# Editing a minibinder against a bacterial PilZ domain-containing protein

The target was a bacterial PilZ domain-containing protein.

Target sequence: MNTTLLPPERRRNSRIPLVISVRERSASGVVMCVATDISESGMALKRASDSMAPSPVILEFSLPGIEGLVRVTARFIRQIQTASVQLGAVRFDSVPESLNGWLAQCGHSPMT

Starting minibinder sequence: MLSYEELKKMLEQQIKFLAKDFTANDKNAKITAESLRQSYRDFIKANANLKDDKEEFMKLIDKYFDKVIARIERREAQ

Predicted complex (target, then binder):
């Protein structure tokens, strides 16, 4: 788990609440997930698996207002098994331009 | 950003995406699917901009997750 203290809000670290389906591809196969928030650096996921995720994974998902799938390589920084679902946090290795644009349109104003 | 109709279409696509590719070998597949259903329902409950349409979105979510559950049950019956 990334033990995130409650720091002052920053634009680059703001999370956007959402619910989207995410396909997680790895050497172990495909795991379907639901993302519950997203930022420029990563996602929070509920994973349809009771196994630890390998590293790295490729995440594929569709965002409202963007044609086609966003595809990004990511690594898990936290995985916690609950009784019903595995919770994970991932960090993106690099952020596609389409995702950066989408985040900016969702009310995050980058410094220009 | 998105109109109500655009958001509805995107939610349908999101859930269909999950339902078509929900092939995980999770031995708790039904319990996991129900937790994912609840994530979508919780999102709708929290969204103030959907006031009068929440019930319709709940029905949409349940429609597709019922299909996910049925697919899991058919797989387990084999």
């Amino acid at each position: 788990m990334n033990t995130t203290l409650l720091p002052p809000e920053r634009r680059r670290n703001s999370r956007i609440p959402l619910v989207i389906s995410v396909r997680e591809r790895s050497a172990s196969g495909v795991v379907m997930c639901v993302a519950t928030d997203i930022s420029e650096s990563g996602m929070a996921l509920k994973r349809a698996s009771d196994s630890m995720a390998p590293s790295p994974v490729i995440l594929e998902f569709s965002l409202p207002g963007i044609e086609g799938l966003v595809r990004v390589t990511a690594r898990f920084i936290r995985q916690i098994q609950t009784a019903s679902v595995q919770l994970g946090a991932v960090r993106f290795d690099s952020v596609p331009e389409s995702l950066n644009g989408w985040l900016a349109q969702c009310g995050h104003s980058p410094m220009t | 950003m998105l109109s109500y109709e655009e958001l509805k279409k995107m939610l349908e696509q999101q859930i269909k995406f999950l339902a078509k590719d929900f092939t995980a070998n999770d031995k708790n597949a039904k319990i996991t699917a129900e937790s994912l259903r609840q994530s979508y329902r919780d999102f709708i409950k929290a969204n103030a901009n959907l006031k009068d349409d929440k019930e319709e979105f709940m029905k949409l979510i349940d429609k597709y997750f019922d299909k996910v559950i049925a697919r899991i049950e058919r797989r387990e019956a084999q």

Every structure and change in binding described here was predicted by computation, and none was measured.

## The binder's second helix

The first candidate made the edit p.Leu36Gly in the starting binder, which served as the reference until a candidate outranked it. Leu36 had rested against the target's Val34 and Lys46. The candidate ranked lower, and its position on the target could not be modelled reliably. Glycine has no side chain and tends to loosen a helix, so it may have cost both packing and stability.

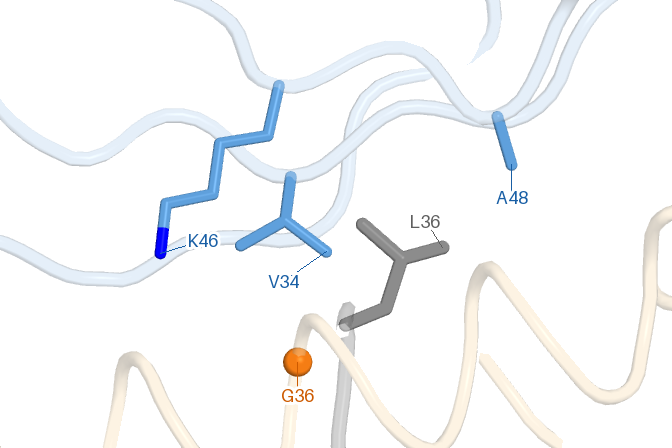
The edit p.Leu36Gly near target Val34, Lys46 and Ala48, with the old side chain in gray, the new residue in orange and target residues in blue. The close-ups each come from a single predicted structure, whose polar contacts are dashed; a bond that most other predictions lack is treated as absent in the text.

One helical turn along, p.Ser39Trp replaced a serine that had formed a hydrogen bond with target Lys46. This candidate scored below the reference. No dependable binding arrangement emerged. Tryptophan lacks the serine hydroxyl, and its large ring system may have been hard to accommodate.

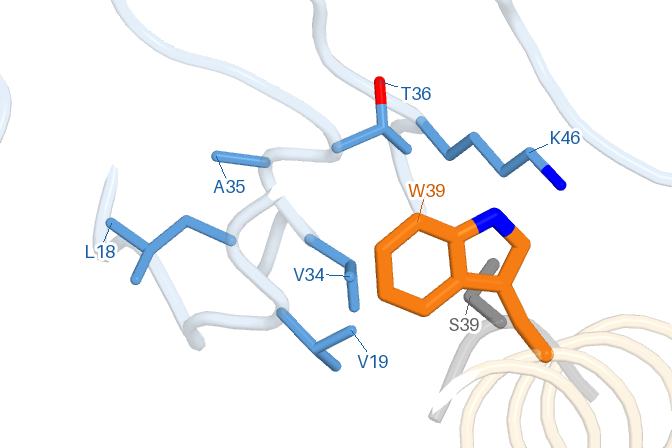
The edit p.Ser39Trp among target Leu18, Val19, Val34, Thr36 and Lys46.

## Hydrophobic contacts on both helices

In the binder's first helix, p.Leu18Val altered a leucine that had touched target Met32. The result was a poorer predicted binder, with uncertain contacts. Valine is shorter than leucine and branches right beside the backbone, which probably limited its reach and suited the helix less well.

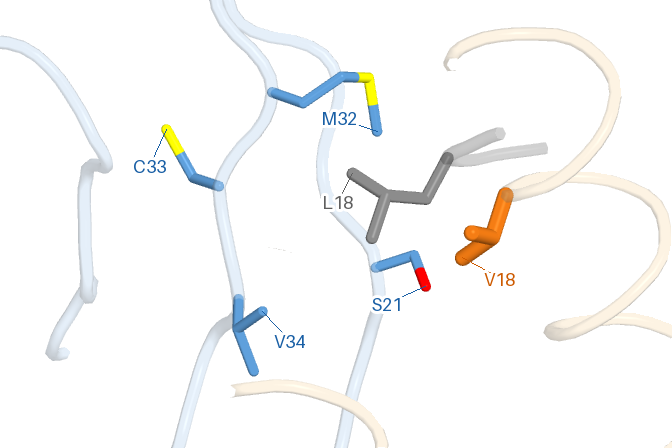
The edit p.Leu18Val beside target Ser21, Met32, Cys33 and Val34.

On the second helix, p.Phe43Gln exchanged an aromatic ring that had lain against target Leu18 and Val19. The candidate was inferior by the score and could not be placed with confidence. A polar amide was probably a poor substitute for a broad hydrophobic face against these nonpolar residues.

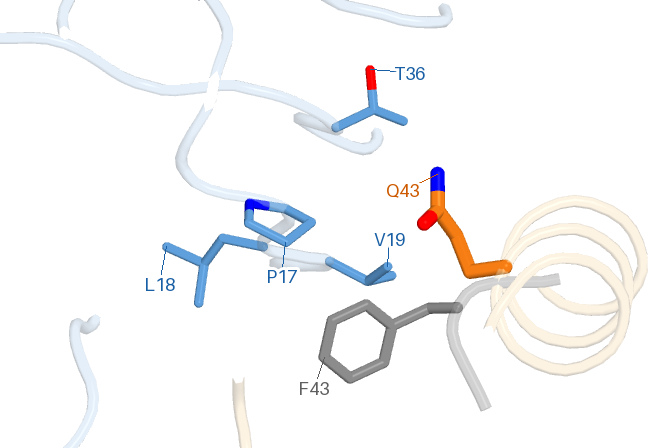
The edit p.Phe43Gln with target Pro17, Leu18, Val19 and Thr36.

The edit p.Phe43Val put a small hydrophobic residue at the same contact with target Leu18 and Val19. It ranked lower than the reference. Its placement was also doubtful, but the outcome suggested that this position needed size or shape as well as nonpolar character.

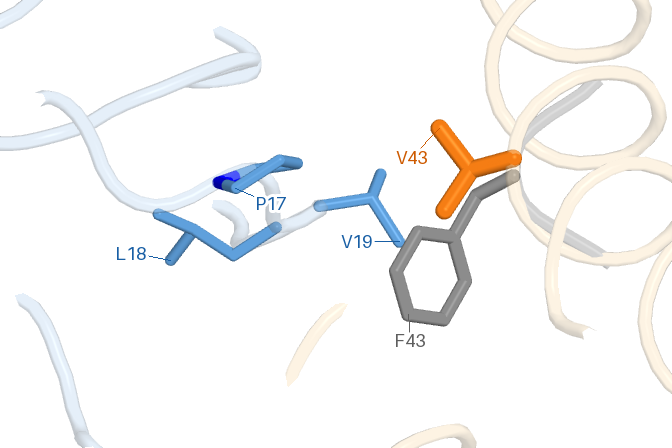
The edit p.Phe43Val laid onto the reference pose, near target Pro17, Leu18 and Val19.

With p.Leu18Met, the binder leucine that had touched target Met32 became a methionine. This candidate was a better predicted binder and became the reference, so later candidates inherited the edit. The binder shifted on the target, and Met18 met target Ser21, Cys33 and Val34 as well as Met32. A longer, unbranched side chain probably reached across these strands more easily than leucine or valine could.

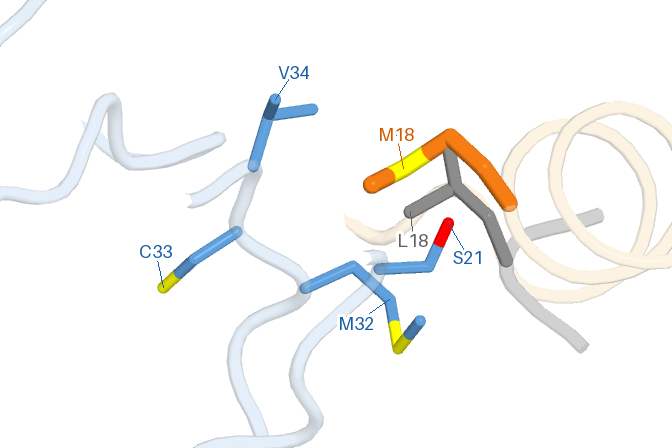
The edit p.Leu18Met beside target Ser21, Met32, Cys33 and Val34.

Next, p.Phe43Ile replaced the ring that, in the new reference, lay against target Pro17, Leu18 and Val19. The candidate scored far below the reference and yielded no trustworthy model of the complex. Although larger than valine, isoleucine apparently could not supply the reach and flat surface of phenylalanine either.

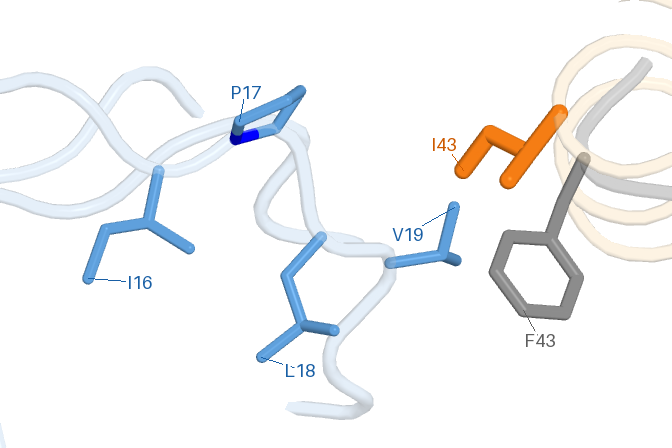
The edit p.Phe43Ile with target Ile16, Pro17, Leu18 and Val19.

The edit p.Phe43Ala cut the same side chain, in contact with target Pro17, Leu18 and Val19, down to a methyl group. It ranked far lower. Ala43 only grazed target Val19, and the binder shifted. Binder Gln13 gained a hydrogen bond to target Ser62, while binder Phe17 and Ser39 picked up contacts with target Leu69 and Val19, respectively. However, binder Gln14 lost its backbone hydrogen bond to target Ser21, and binder Met18 left target Cys33 and Val34. The ring may therefore have helped to seat both helices.

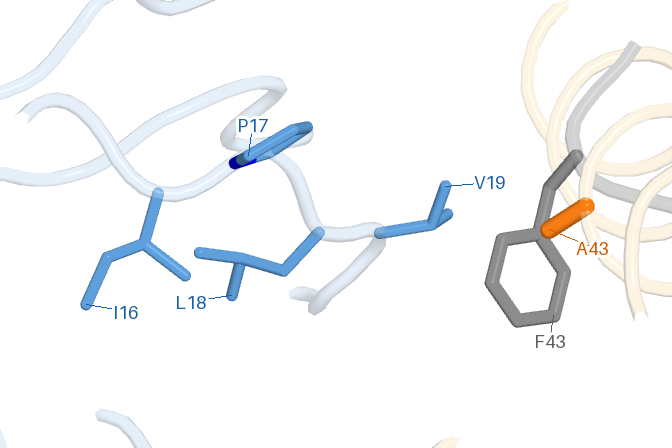
The edit p.Phe43Ala with target Ile16, Pro17, Leu18 and Val19.

The edit p.Met18Glu introduced a charge where the binder's methionine had touched target Ser21, Met32, Cys33 and Val34. The candidate scored about level with the reference, and Met18 was retained. The binder took up a different pose, with Glu18 against target Ile20 and hydrogen bonded to both the backbone and side chain of target Ser21. Like methionine, glutamate is long and unbranched near the backbone, and its polar contacts may have offset the lost packing. Similar rankings can thus hide quite different interfaces.

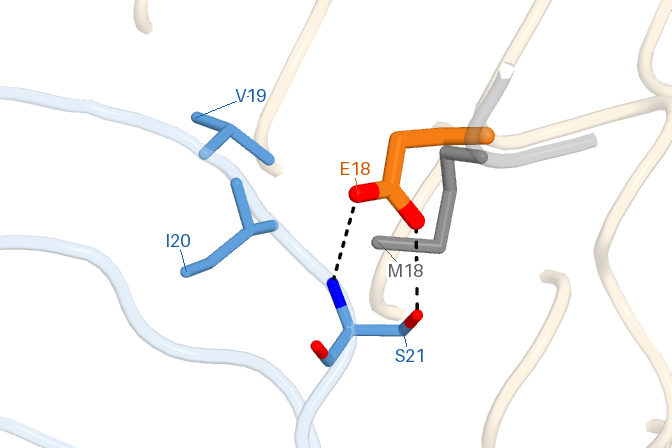
The edit p.Met18Glu near target Val19, Ile20 and Ser21, with the reference binder laid onto the candidate's pose.

## The loop between the helices

Just beyond the first helix, p.Phe22Leu changed a binder residue that had only brushed target Met32 and Ala48. The candidate was a far poorer predicted binder, and no reliable pose was found. Such light contacts did not explain so large a drop.

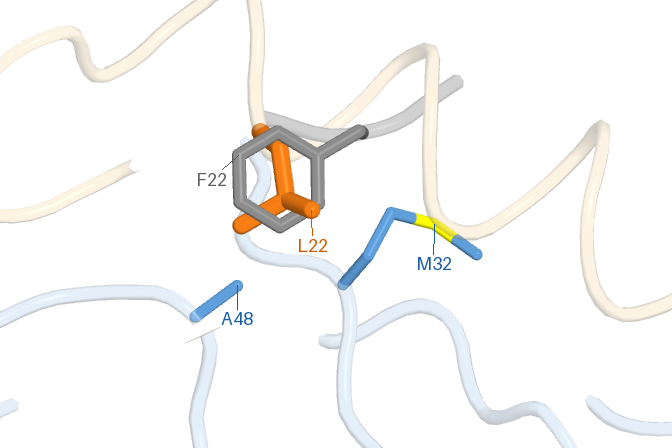
The edit p.Phe22Leu laid onto the reference pose, beside target Met32 and Ala48.

The edit p.Phe22Ile tried another aliphatic shape at that glancing contact with target Met32 and Ala48. It was far inferior by the score, with its placement unresolved. Both results would fit a ring that supported the binder's own loop or fold, although the target contacts could not establish this.

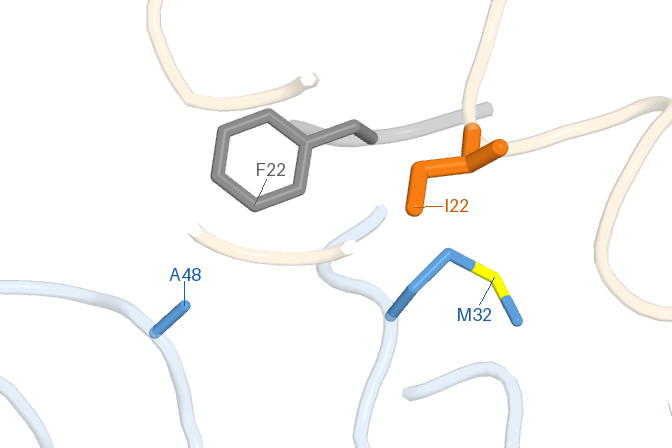
The edit p.Phe22Ile beside target Met32 and Ala48.

## Polar contacts with the target's strand

On the second helix, p.Tyr40Ser replaced a tyrosine that had leaned on target Val19 and Val34 and hydrogen bonded to target Ser21. The candidate ranked far lower, and the complex could not be predicted with confidence. Serine kept a hydroxyl, but presumably lacked both the length to deliver it and a surface to cover the valines.

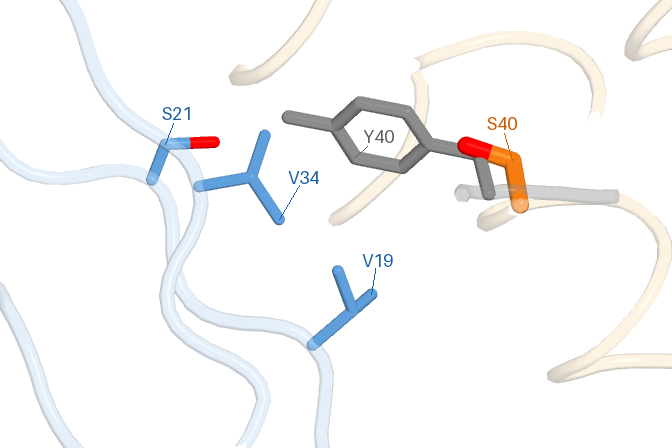
The edit p.Tyr40Ser laid onto the reference pose, with target Val19, Ser21 and Val34.

With p.Tyr40Leu, a purely hydrophobic residue took the tyrosine's place among target Val19, Ser21 and Val34. This candidate scored far below the reference. The binder sat differently, and Leu40 touched only target Val19. Leucine cannot form the side-chain hydrogen bond, and it was probably too short to span both valines.

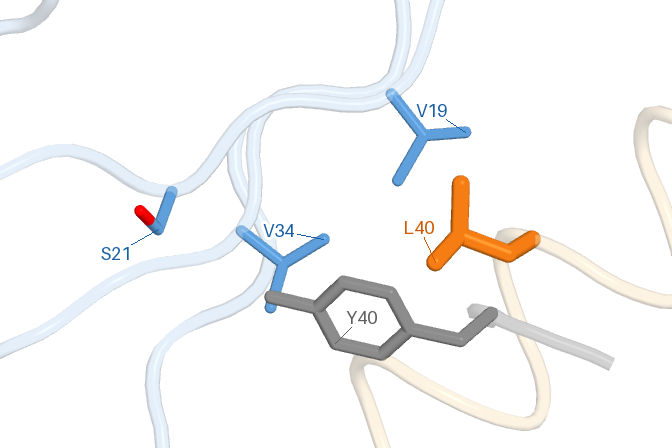
The edit p.Tyr40Leu with target Val19, Ser21 and Val34.

On the first helix, p.Asp21Lys reversed the charge of a residue that had formed a salt bridge with target Arg23 and touched target Met32. The result was a far poorer predicted binder, without a dependable pose. The likely cause was that an attraction to the arginine had become a repulsion between positive charges.

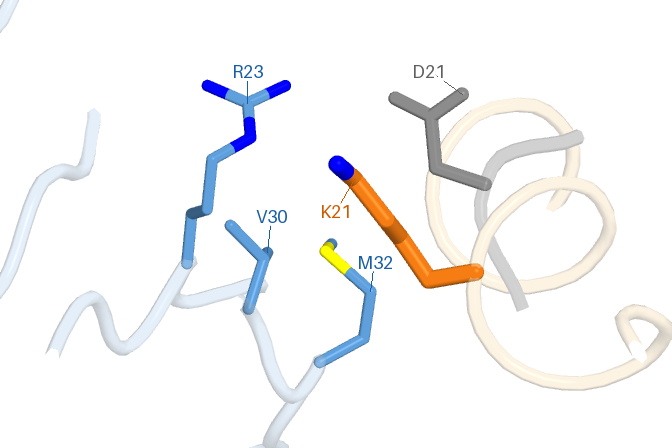
The edit p.Asp21Lys laid onto the reference pose, near target Arg23, Val30 and Met32.

The edit p.Tyr40Arg placed a long, charged side chain where tyrosine had covered target Val19 and Val34 and bonded to target Ser21. It was far inferior by the score, and its contacts remained uncertain. Arginine offers length and hydrogen bonds, but its charge probably sat badly beside the valines. Like serine and leucine, it supplied only part of tyrosine's chemistry.

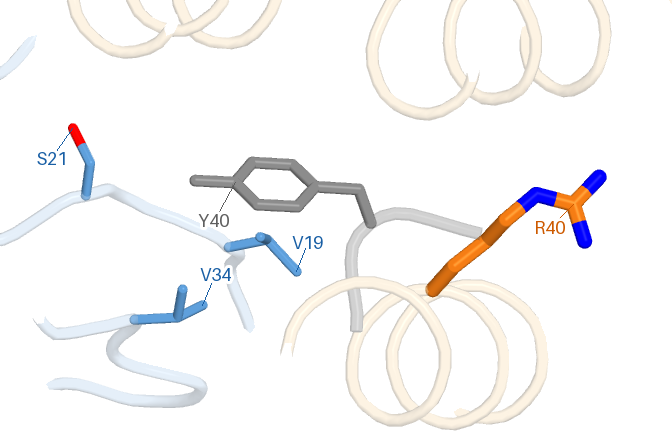
The edit p.Tyr40Arg with target Val19, Ser21 and Val34.

## Around the target's Pro64 and Lys46

Earlier in the first helix, p.Met10His replaced a methionine whose only target contact had been Pro64. The candidate scored far above the reference and took its place, carrying both His10 and Met18. His10 kept the proline contact, added one with target Leu18 and hydrogen bonded to the backbone of target Val19. Elsewhere, binder Gln14 gained a hydrogen bond to target Ser62, and binder Ser35 bonded to target Lys46 through both its backbone and its side chain. Histidine probably suited the site because its ring can lie against nonpolar residues while a ring nitrogen pairs with exposed backbone.

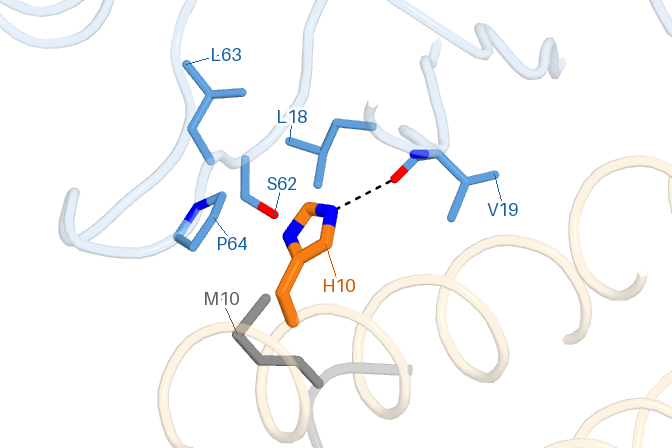
The edit p.Met10His among target Leu18, Val19, Ser62, Leu63 and Pro64.

In this reference, p.Leu36Ala shortened the leucine that had rested against target Val34 and Lys46. The candidate ranked far lower. Ala36 scarcely reached target Val34. Binder Asp21 and Phe22 also lost their respective contacts with target Met32 and Ala48, and binder Thr32 lost its hydrogen bond to the backbone of target Ser84. Since alanine favors helices, missing bulk was the simplest explanation for both this result and the one with glycine.

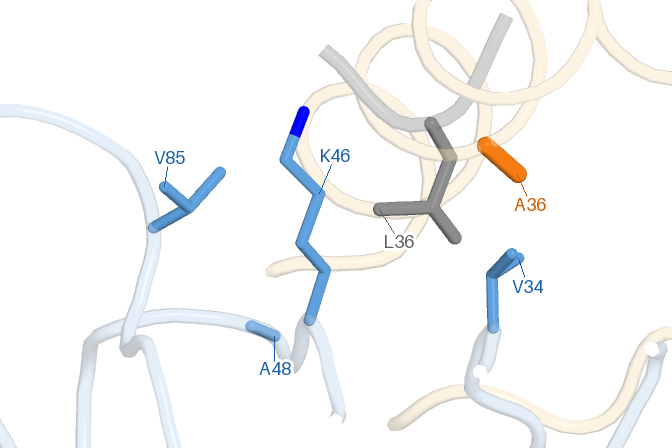
The edit p.Leu36Ala near target Val34, Lys46, Ala48 and Val85.

## The whole interface

The best design combined p.Met10His and p.Leu18Met. It was a far better predicted binder than the starting design, and its interface was modelled with confidence.

Final minibinder sequence: MLSYEELKKHLEQQIKFMAKDFTANDKNAKITAESLRQSYRDFIKANANLKDDKEEFMKLIDKYFDKVIARIERREAQ

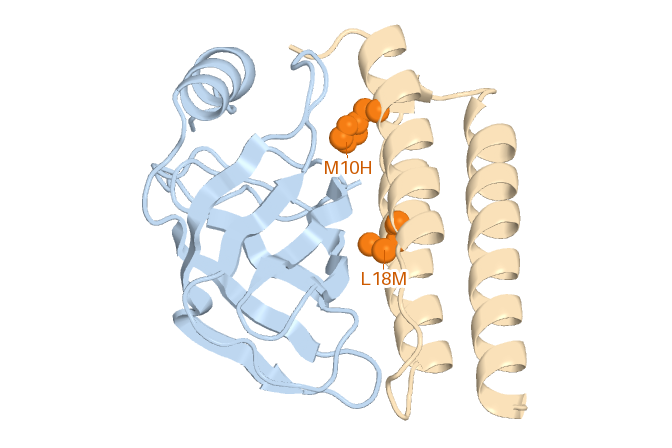
The final complex, with the target in pale blue, the binder in pale orange and the side chains from p.Met10His and p.Leu18Met as orange spheres.

On the binder's first helix, the predictions favored histidine at position 10, where it joined packing against target Leu18 and Pro64 with a hydrogen bond to the target backbone. At position 18 they favored a long, flexible side chain: methionine reached across the target's strands, and glutamate ranked similarly in another pose. At position 21 they preferred the negative aspartate opposite target Arg23.

On the second helix, they favored leucine's bulk at position 36, a small hydrogen-bonding serine at 39, tyrosine's ring and hydroxyl at 40, and phenylalanine at 43. Together these met target Leu18, Val19, Ser21, Val34 and Lys46. Binder Gln14, Phe17, Thr32 and Ser35 were among the other modelled contacts, but their preferences went untested.

The predictions argued against shrinking binder position 36, or placing valine at 18, lysine at 21 or tryptophan at 39. They also disfavored every tested replacement of the aromatic residues at binder positions 22, 40 and 43, even though Phe22 had seemed to make little contact with the target.